Changing a minibinder against a NIPSNAP domain protein

A tryptophan on one of the target's helices offers its broad aromatic ring to a binder, amid a mix of greasy and charged side chains. The target is a NIPSNAP domain-containing protein from Sphingomonadales, and the binder is a 90-residue minibinder. All structures and effects here come from computation, with no experiment behind them.

Target sequence: MNCKHLLLSVAAAVSAAAMSAPASAQIELYKDYEPSPQVVEMTTVQVDDGQFETYLQGLKSTWIASNEVAKKLGIIKDYHIYWNTAPTVGTFDLVLEIVYPSVEDWAGSKANYMKFLDAYGKANIDKGDETVRSLYNKIREIKATYVMREVIVH

Starting binder: DDDDDDDDDDLIFVFFVKIGNNWKKLVYDPKDNDLFLKNPDGGFLMLLDDEVPDDIDLSDEDDLREFVREVMEERGIEVEGMTRVVFRRR

Co-folded model of the target and the binder:
């Protein structure tokens, strides 16, 4: 990048700058590391006390079922549910993870939506919407969604 | 085959909208004038086709937010919060 020696915060620092080996001490984007083309979407969920297994049972017929279809179509690469089994600060119980092959796949498209609709079916989509309204909204809180890229270090 | 894309038509707008206790993913694709909505843990996209104004100003954040709120209000849905991410399709 620019000025590998000028902006080492020399003005403030005691300039113990070891300039003799700067290349080995500094990593560079698209040389030493890069983001994966895949996108990982993680949704953190807090489930009401006593409702963990009820929520999982619902997910089996909604989130898991729809993701199996999306995976078979190649719209997603994979999906996982993680259980936060030993939190030091209890703010969520589960992570719902979807791995998309690309940013475009993560964003979605009409073509992918129509493929999904054809394979999964409108009735199942409607059932999923009803399950969110009639069950999930009563027993859990969506805490956050994170959209992340794996950092690949060479 | 001729592709009419200009720079704005290559953009995809993704919103996370808060509806009650849910943050939902809302995708606007201006190329086909399509709007999609998805719950994070169930239910799938409600396609809001052909009710989307053709002439929204894609460079104006307030226009996009107002458009989203109008579409949702027409369907009886109150949006309580909204964030946006923009990226190029290609």
């Amino acid at each position: 990048m620019n000025c590998k020696h000028l902006l080492l915060s020399v003005a403030a620092a005691v300039s113990a700058a070891a300039m003799s080996a700067p290349a080995s001490a500094q990593i560079e984007l698209y040389k030493d590391y890069e983001p994966s083309p895949q996108v990982v979407e993680m949704t953190t969920v807090q489930v009401d006390d006593g409702q963990f297994e009820t929520y999982l049972q619902g997910l089996k017929s909604t989130w898991i079922a729809s993701n199996e279809v999306a995976k078979k179509l190649g719209i997603i690469k994979d999906y996982h549910i993680y259980w936060n089994t030993a939190p030091t600060v209890g703010t969520f119980d589960l992570v719902l993870e979807i791995v998309y092959p690309s940013v475009e796949d993560w964003a979605g498209s009409k073509a992918n939506y129509m493929k999904f609709l054809d394979a999964y079916g409108k009735a199942n989509i409607d059932k999923g919407d009803e399950t969110v309204r009639s069950l999930y909204n009563k027993i859990r809180e969506i805490k956050a969604t994170y959209v992340m890229r794996e950092v690949i270090v060479h | 085959d001729d592709d009419d894309d200009d720079d704005d038509d290559d953009l995809i707008f993704v919103f996370f909208v808060k509806i009650g206790n849910n943050w939902k993913k809302l995708v606007y694709d201006p190329k086909d004038n399509d709007l999609f909505l998805k719950n994070p843990d169930g239910g799938f996209l409600m396609l809001l086709d052909d009710e989307v104004p053709d002439d929204i100003d894609l460079s104006d954040e307030d226009d996009l937010r107002e458009f989203v709120r109008e579409v949702m209000e027409e369907r009886g849905i109150e949006v309580e919060g909204m964030t946006r991410v923009v990226f190029r399709r290609r």

That tryptophan is the target's Trp106. Each step changes the binder and compares the result with the reference, the best design so far.

1. p.Asp41Ile changes a binder loop residue that hydrogen-bonds to the target's Tyr55, lies against Tyr55 and Tyr136, and forms a salt bridge with Arg140. Predicted binding is reduced, and the starting design remains the reference. The variant cannot be placed reliably, but isoleucine can make neither polar bond, which probably explains the loss.

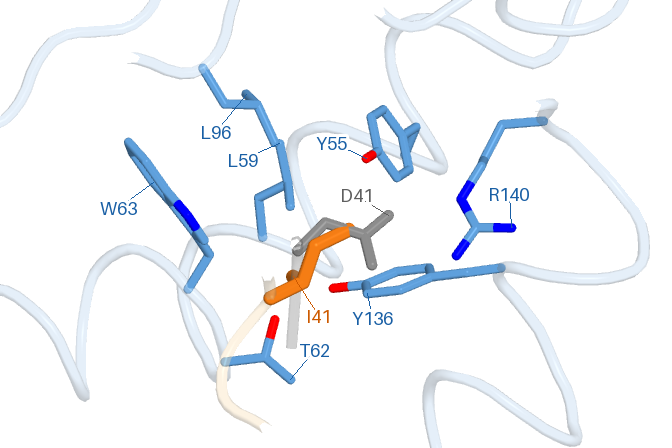
The p.Asp41Ile variant is laid onto the earlier pose near Tyr55, Tyr136 and Arg140, with the old side chain gray, the new one orange and target residues blue. Here and below, any dashes link polar atoms that lie close in one sampled model; only those that persist from model to model count as bonds in the text.

2. p.Phe16Gln/p.Phe87Ile replaces aromatic rings on the binder's first and fifth strands. Phe16 rests on the target's Trp106 and Thr145, and Phe87 on Val103 and Trp106. Predicted binding is essentially unchanged, and the pair is not kept. The modelled pose is too uncertain to show what either new residue does.

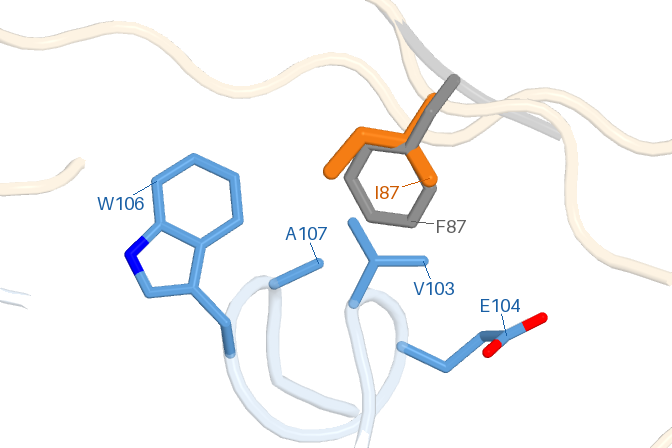
The p.Phe87Ile change is shown with target residues Val103, Glu104, Trp106 and Ala107.

3. p.Asp49Gln removes a charge from the binder's fourth strand, where the aspartate only grazes the target's Lys110. Predicted binding is improved, making this the reference. Gln49 has no consistent partner on the target, although the binder's Asp32 now lies against Lys110. The benefit may be indirect; the contacts do not settle it.

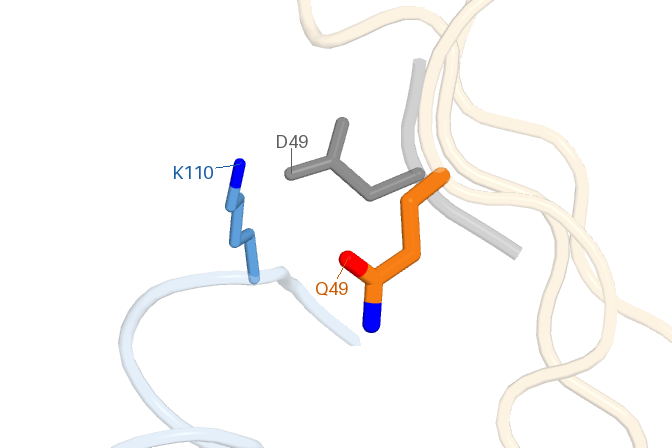
The p.Asp49Gln change is shown with the target's Lys110.

4. p.Gly42Leu/p.Phe87Ile alters a binder loop glycine that skims the target's Thr62, Trp63 and Val132, along with the ring that rests on Val103 and Trp106. The pair is predicted to strengthen binding, and both changes are carried forward. Leu42 nestles against the target's Thr62, Gly128 and Val132, its backbone hydrogen-bonding to Ser66, while Ile87 keeps the ring's partners. The binder's Lys38 also gains a salt bridge with the target's Glu41. Filling space beside the loop plausibly helps, though neither change is tested alone.

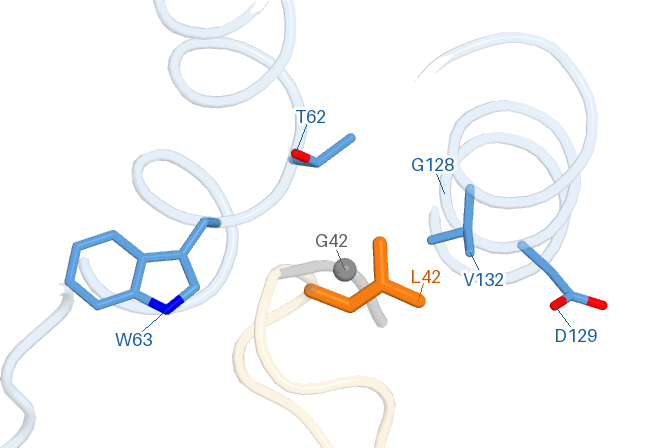
The p.Gly42Leu change is shown with target residues Thr62, Trp63, Gly128 and Val132.

5. p.Gly43Pro stiffens the same binder loop at a glycine lightly touching the target's Trp63, Ser66, Asn67 and Ile98. By the model, this variant is much less likely to bind, so it is dropped. Pro43 presses against Trp63, Ser66 and Asn67, but the backbone bond from the binder's Leu42 to Ser66 disappears. Proline restricts the backbone and lacks an amide hydrogen, so it may disturb the loop's fit.

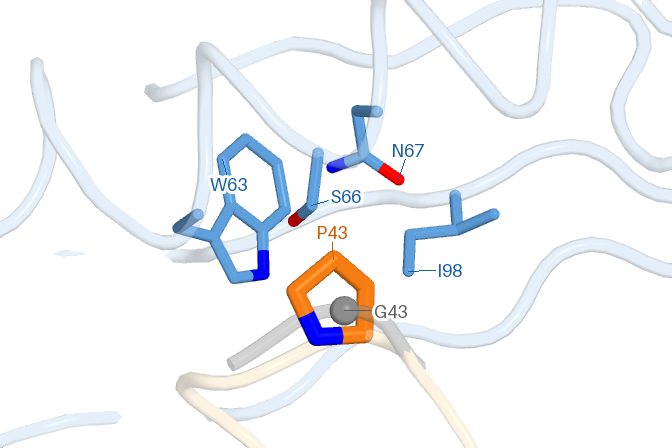
The p.Gly43Pro change is shown with target residues Trp63, Ser66, Asn67 and Ile98.

6. p.Arg89Ile replaces a loop arginine near the binder's C-terminus that brushes the target's Glu104. The change is predicted to weaken binding and is set aside. Ile89 sits against Glu104, while the binder's Phe16 and Asn21 lose contacts elsewhere. A hydrocarbon side chain probably suits this acidic neighbor less well than a positive one.

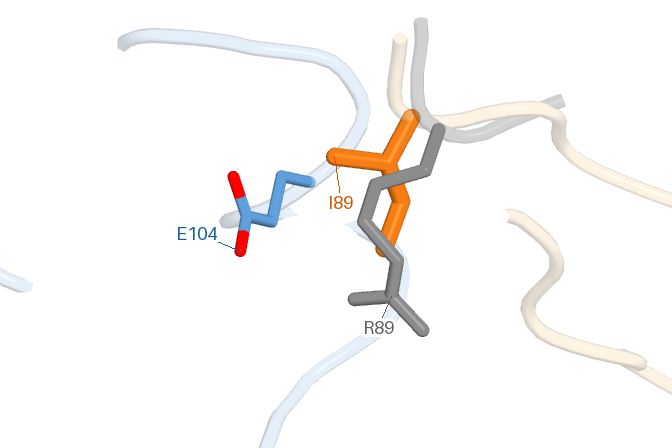
The p.Arg89Ile change is shown with the target's Glu104.

7. p.Pro40Gly removes a binder loop proline that leans on the target's Thr43 and Ile142 and hydrogen-bonds through its backbone to Trp63. The model finds the variant more likely to bind, and it becomes the reference. Gly40 makes only light contact, but the binder's Trp23 gains a hydrogen bond to the backbone of the target's Lys143. A more flexible loop may let the nearby strand settle better.

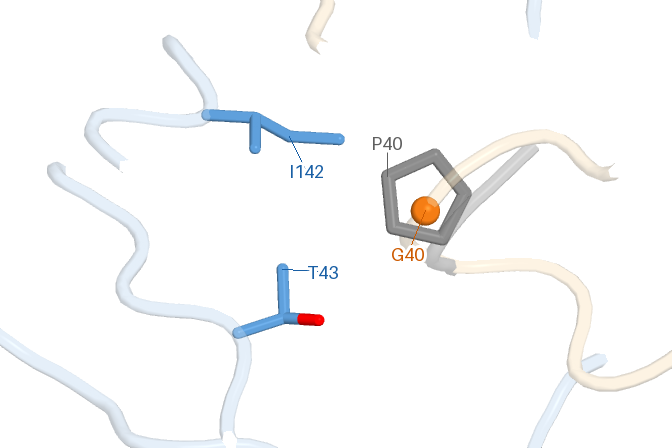
The p.Pro40Gly change is shown with target residues Thr43 and Ile142.

8. p.Leu45Arg puts a charge on the binder's fourth strand, where leucine contacts the target's Gly108. Predicted binding is sharply reduced, and the leucine stays. Arg45 merely skims the target's Tyr113, Phe116, Ile125 and Asp129. The binder's Phe36 leaves Tyr113, and its Phe44 leaves Ser66 and Tyr120. The long, charged side chain seems to unsettle the aromatic packing around it.

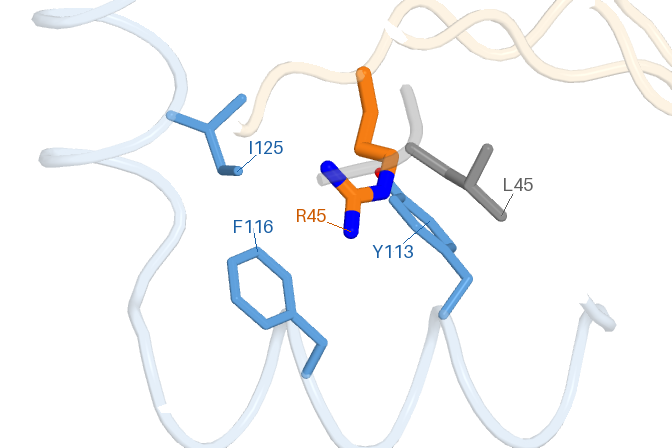
For p.Leu45Arg, the old binder is laid onto the new pose near target residues Tyr113, Phe116 and Ile125.

9. p.Leu42Val/p.Arg89Thr shortens the binder leucine lying against the target's Thr62, Gly128 and Val132, and the arginine near Glu104. Together they are predicted to weaken binding, and neither is kept. Val42 hardly reaches the leucine's partners and lacks the backbone bond to Ser66, while Thr89 meets Glu104 without a complementary charge. Either change could be responsible.

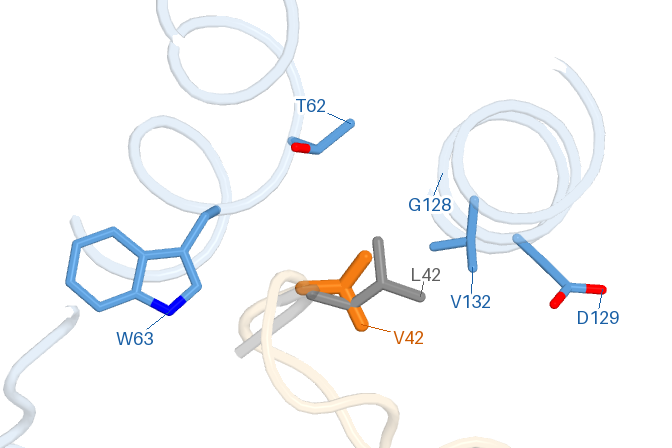
The p.Leu42Val change is shown with target residues Thr62, Trp63, Gly128 and Val132.

10. p.Lys25Glu reverses a charge on the binder's second strand. The lysine forms a salt bridge with the target's Glu41, hydrogen-bonds to the Trp106 backbone, and lies along Trp106 and Ala107. Predicted binding falls steeply, so the reference stands. Glu25 touches the target's Thr145 but sits close to its Glu41, and repulsion between the acids is the likely cause.

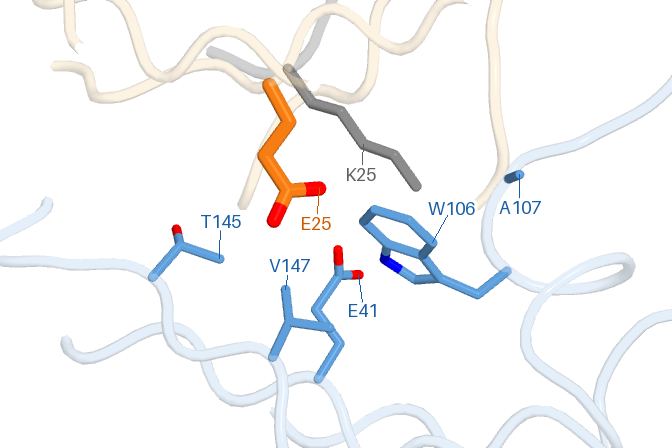
The p.Lys25Glu change is shown with target residues Glu41, Trp106, Ala107 and Thr145.

11. p.Leu42His places a polar ring where the binder's leucine meets the target's Thr62, Gly128 and Val132. The variant is less likely to bind, by the model, and is discarded. His42 hydrogen-bonds to the backbones of the target's Ile125 and Asp129, but gives up Val132 and the bond to Ser66. The new bonds apparently fail to make up for leucine's nonpolar fit.

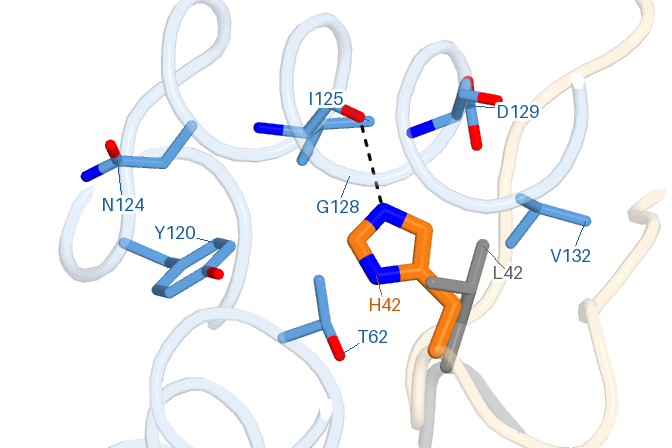
The p.Leu42His change is shown with target residues Thr62, Ile125, Gly128, Asp129 and Val132.

12. p.Leu47Gln swaps in an amide on the binder's fourth strand, where leucine just reaches the target's Tyr113. Predicted binding is reduced, leaving the reference as it is. Gln47 grazes Tyr113 and Asp129, and the binder's Phe44 slips off the target's Ser66 and Tyr120. The leucine may help position its neighbors despite little direct contact.

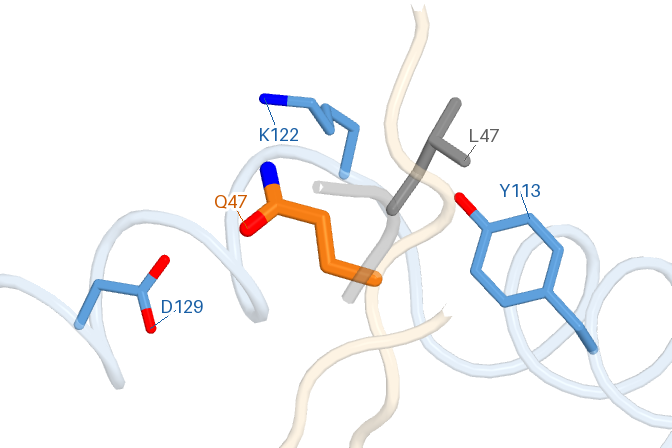
The p.Leu47Gln change is shown with target residues Tyr113, Lys122 and Asp129.

13. p.Phe36Asp trades a ring on the binder's third strand, resting on the target's Lys110 and Tyr113, for a small acid. This is predicted to weaken binding greatly and is not adopted. No dependable pose emerges. Even with a lysine nearby, aspartate presumably cannot replace the ring's broad nonpolar surface.

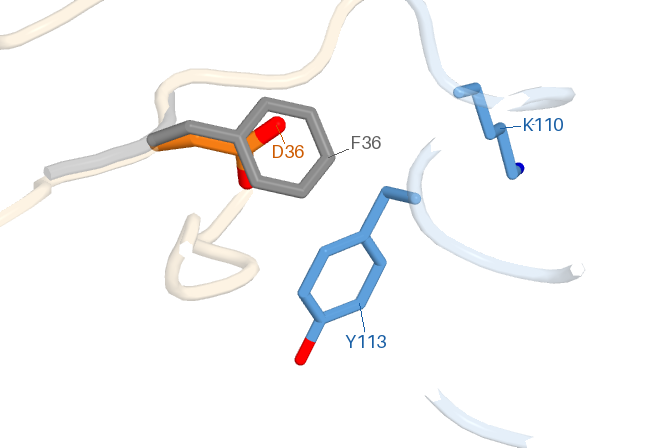
The p.Phe36Asp change is shown with target residues Lys110 and Tyr113.

14. p.Asp32Ser/p.Lys38Pro alters a binder loop and the third strand. Asp32 lies against the target's Lys110 and hydrogen-bonds to its backbone; Lys38 forms a salt bridge with Glu41 and a hydrogen bond with Tyr100. The model rates the variant far less likely to bind, and both changes are dropped. Its pose is uncertain. Proline cannot make the lysine's bonds and may distort the strand, but the serine could also contribute.

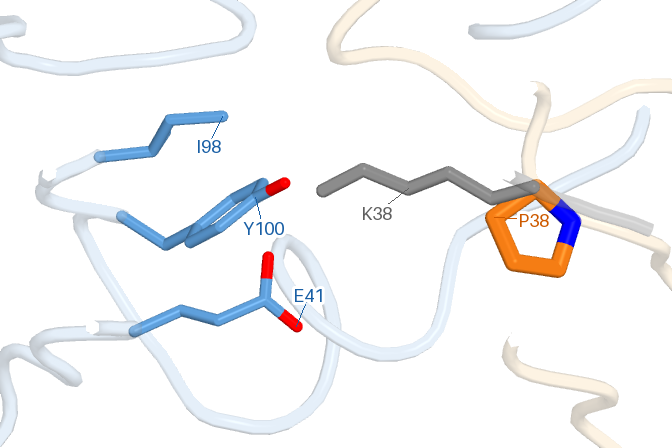
The p.Lys38Pro change is shown with target residues Glu41, Ile98 and Tyr100.

15. p.Lys25Leu/p.Asp29Asn neutralizes the binder lysine that engages the target's Glu41, Trp106 and Ala107, and a loop aspartate with no regular target contact. Predicted binding is improved, and the pair enters the reference. Leu25 rests on the target's Thr145, and Asn29 brushes Glu104 and Ala107. The binder's Asn22 and Trp23 gain hydrogen bonds to the backbone of the target's Ile142. The lysine's salt bridge thus appears dispensable, perhaps because the binder's Lys38 also pairs with Glu41, though the credit cannot be divided between the changes.

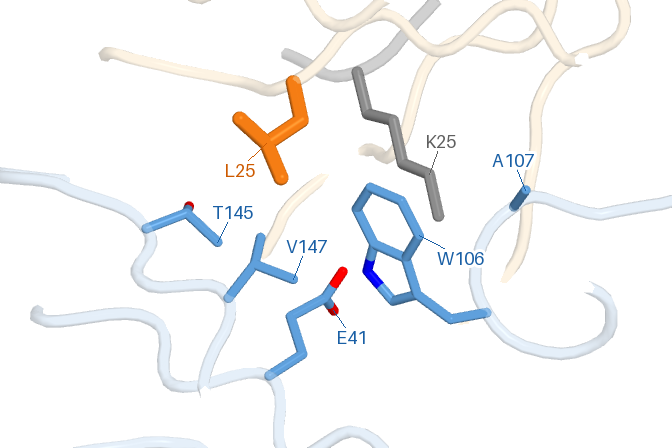
The p.Lys25Leu change is shown with target residues Glu41, Trp106, Ala107 and Thr145.

The best design overall carries p.Lys25Leu/p.Asp29Asn/p.Pro40Gly/p.Gly42Leu/p.Asp49Gln/p.Phe87Ile. It is predicted to bind far better than the starting design, and its interface is modelled with confidence.

Final binder: DDDDDDDDDDLIFVFFVKIGNNWKLLVYNPKDNDLFLKNGDLGFLMLLQDEVPDDIDLSDEDDLREFVREVMEERGIEVEGMTRVVIRRR

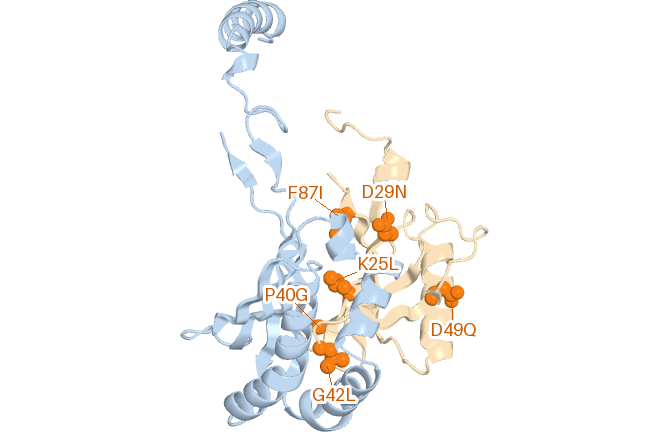
The final complex is shown with the target pale blue, the binder pale orange and the side chains that differ from the start as orange spheres.

The predictions favor a flexible binder loop with glycines at 40 and 43, an aspartate at 41 facing the target's Tyr55 and Arg140, and a leucine at 42 reaching its Val132. In the final model, the binder's Val14, Val27 and Ile87 cover the target's Trp106, its Phe36 and Leu47 meet Tyr113, and its Phe44 meets Phe116 and Tyr120, so these patches appear to want nonpolar partners. Positive side chains at binder positions 38 and 89 complement the target's Glu41 and Glu104, while the binder's second strand hydrogen-bonds to the backbone of the target's Ile142. In the binder, the predictions argue against an acid at 25 or 36, proline at 43 and possibly 38, and polar or charged replacements for the leucines at 42, 45 and 47.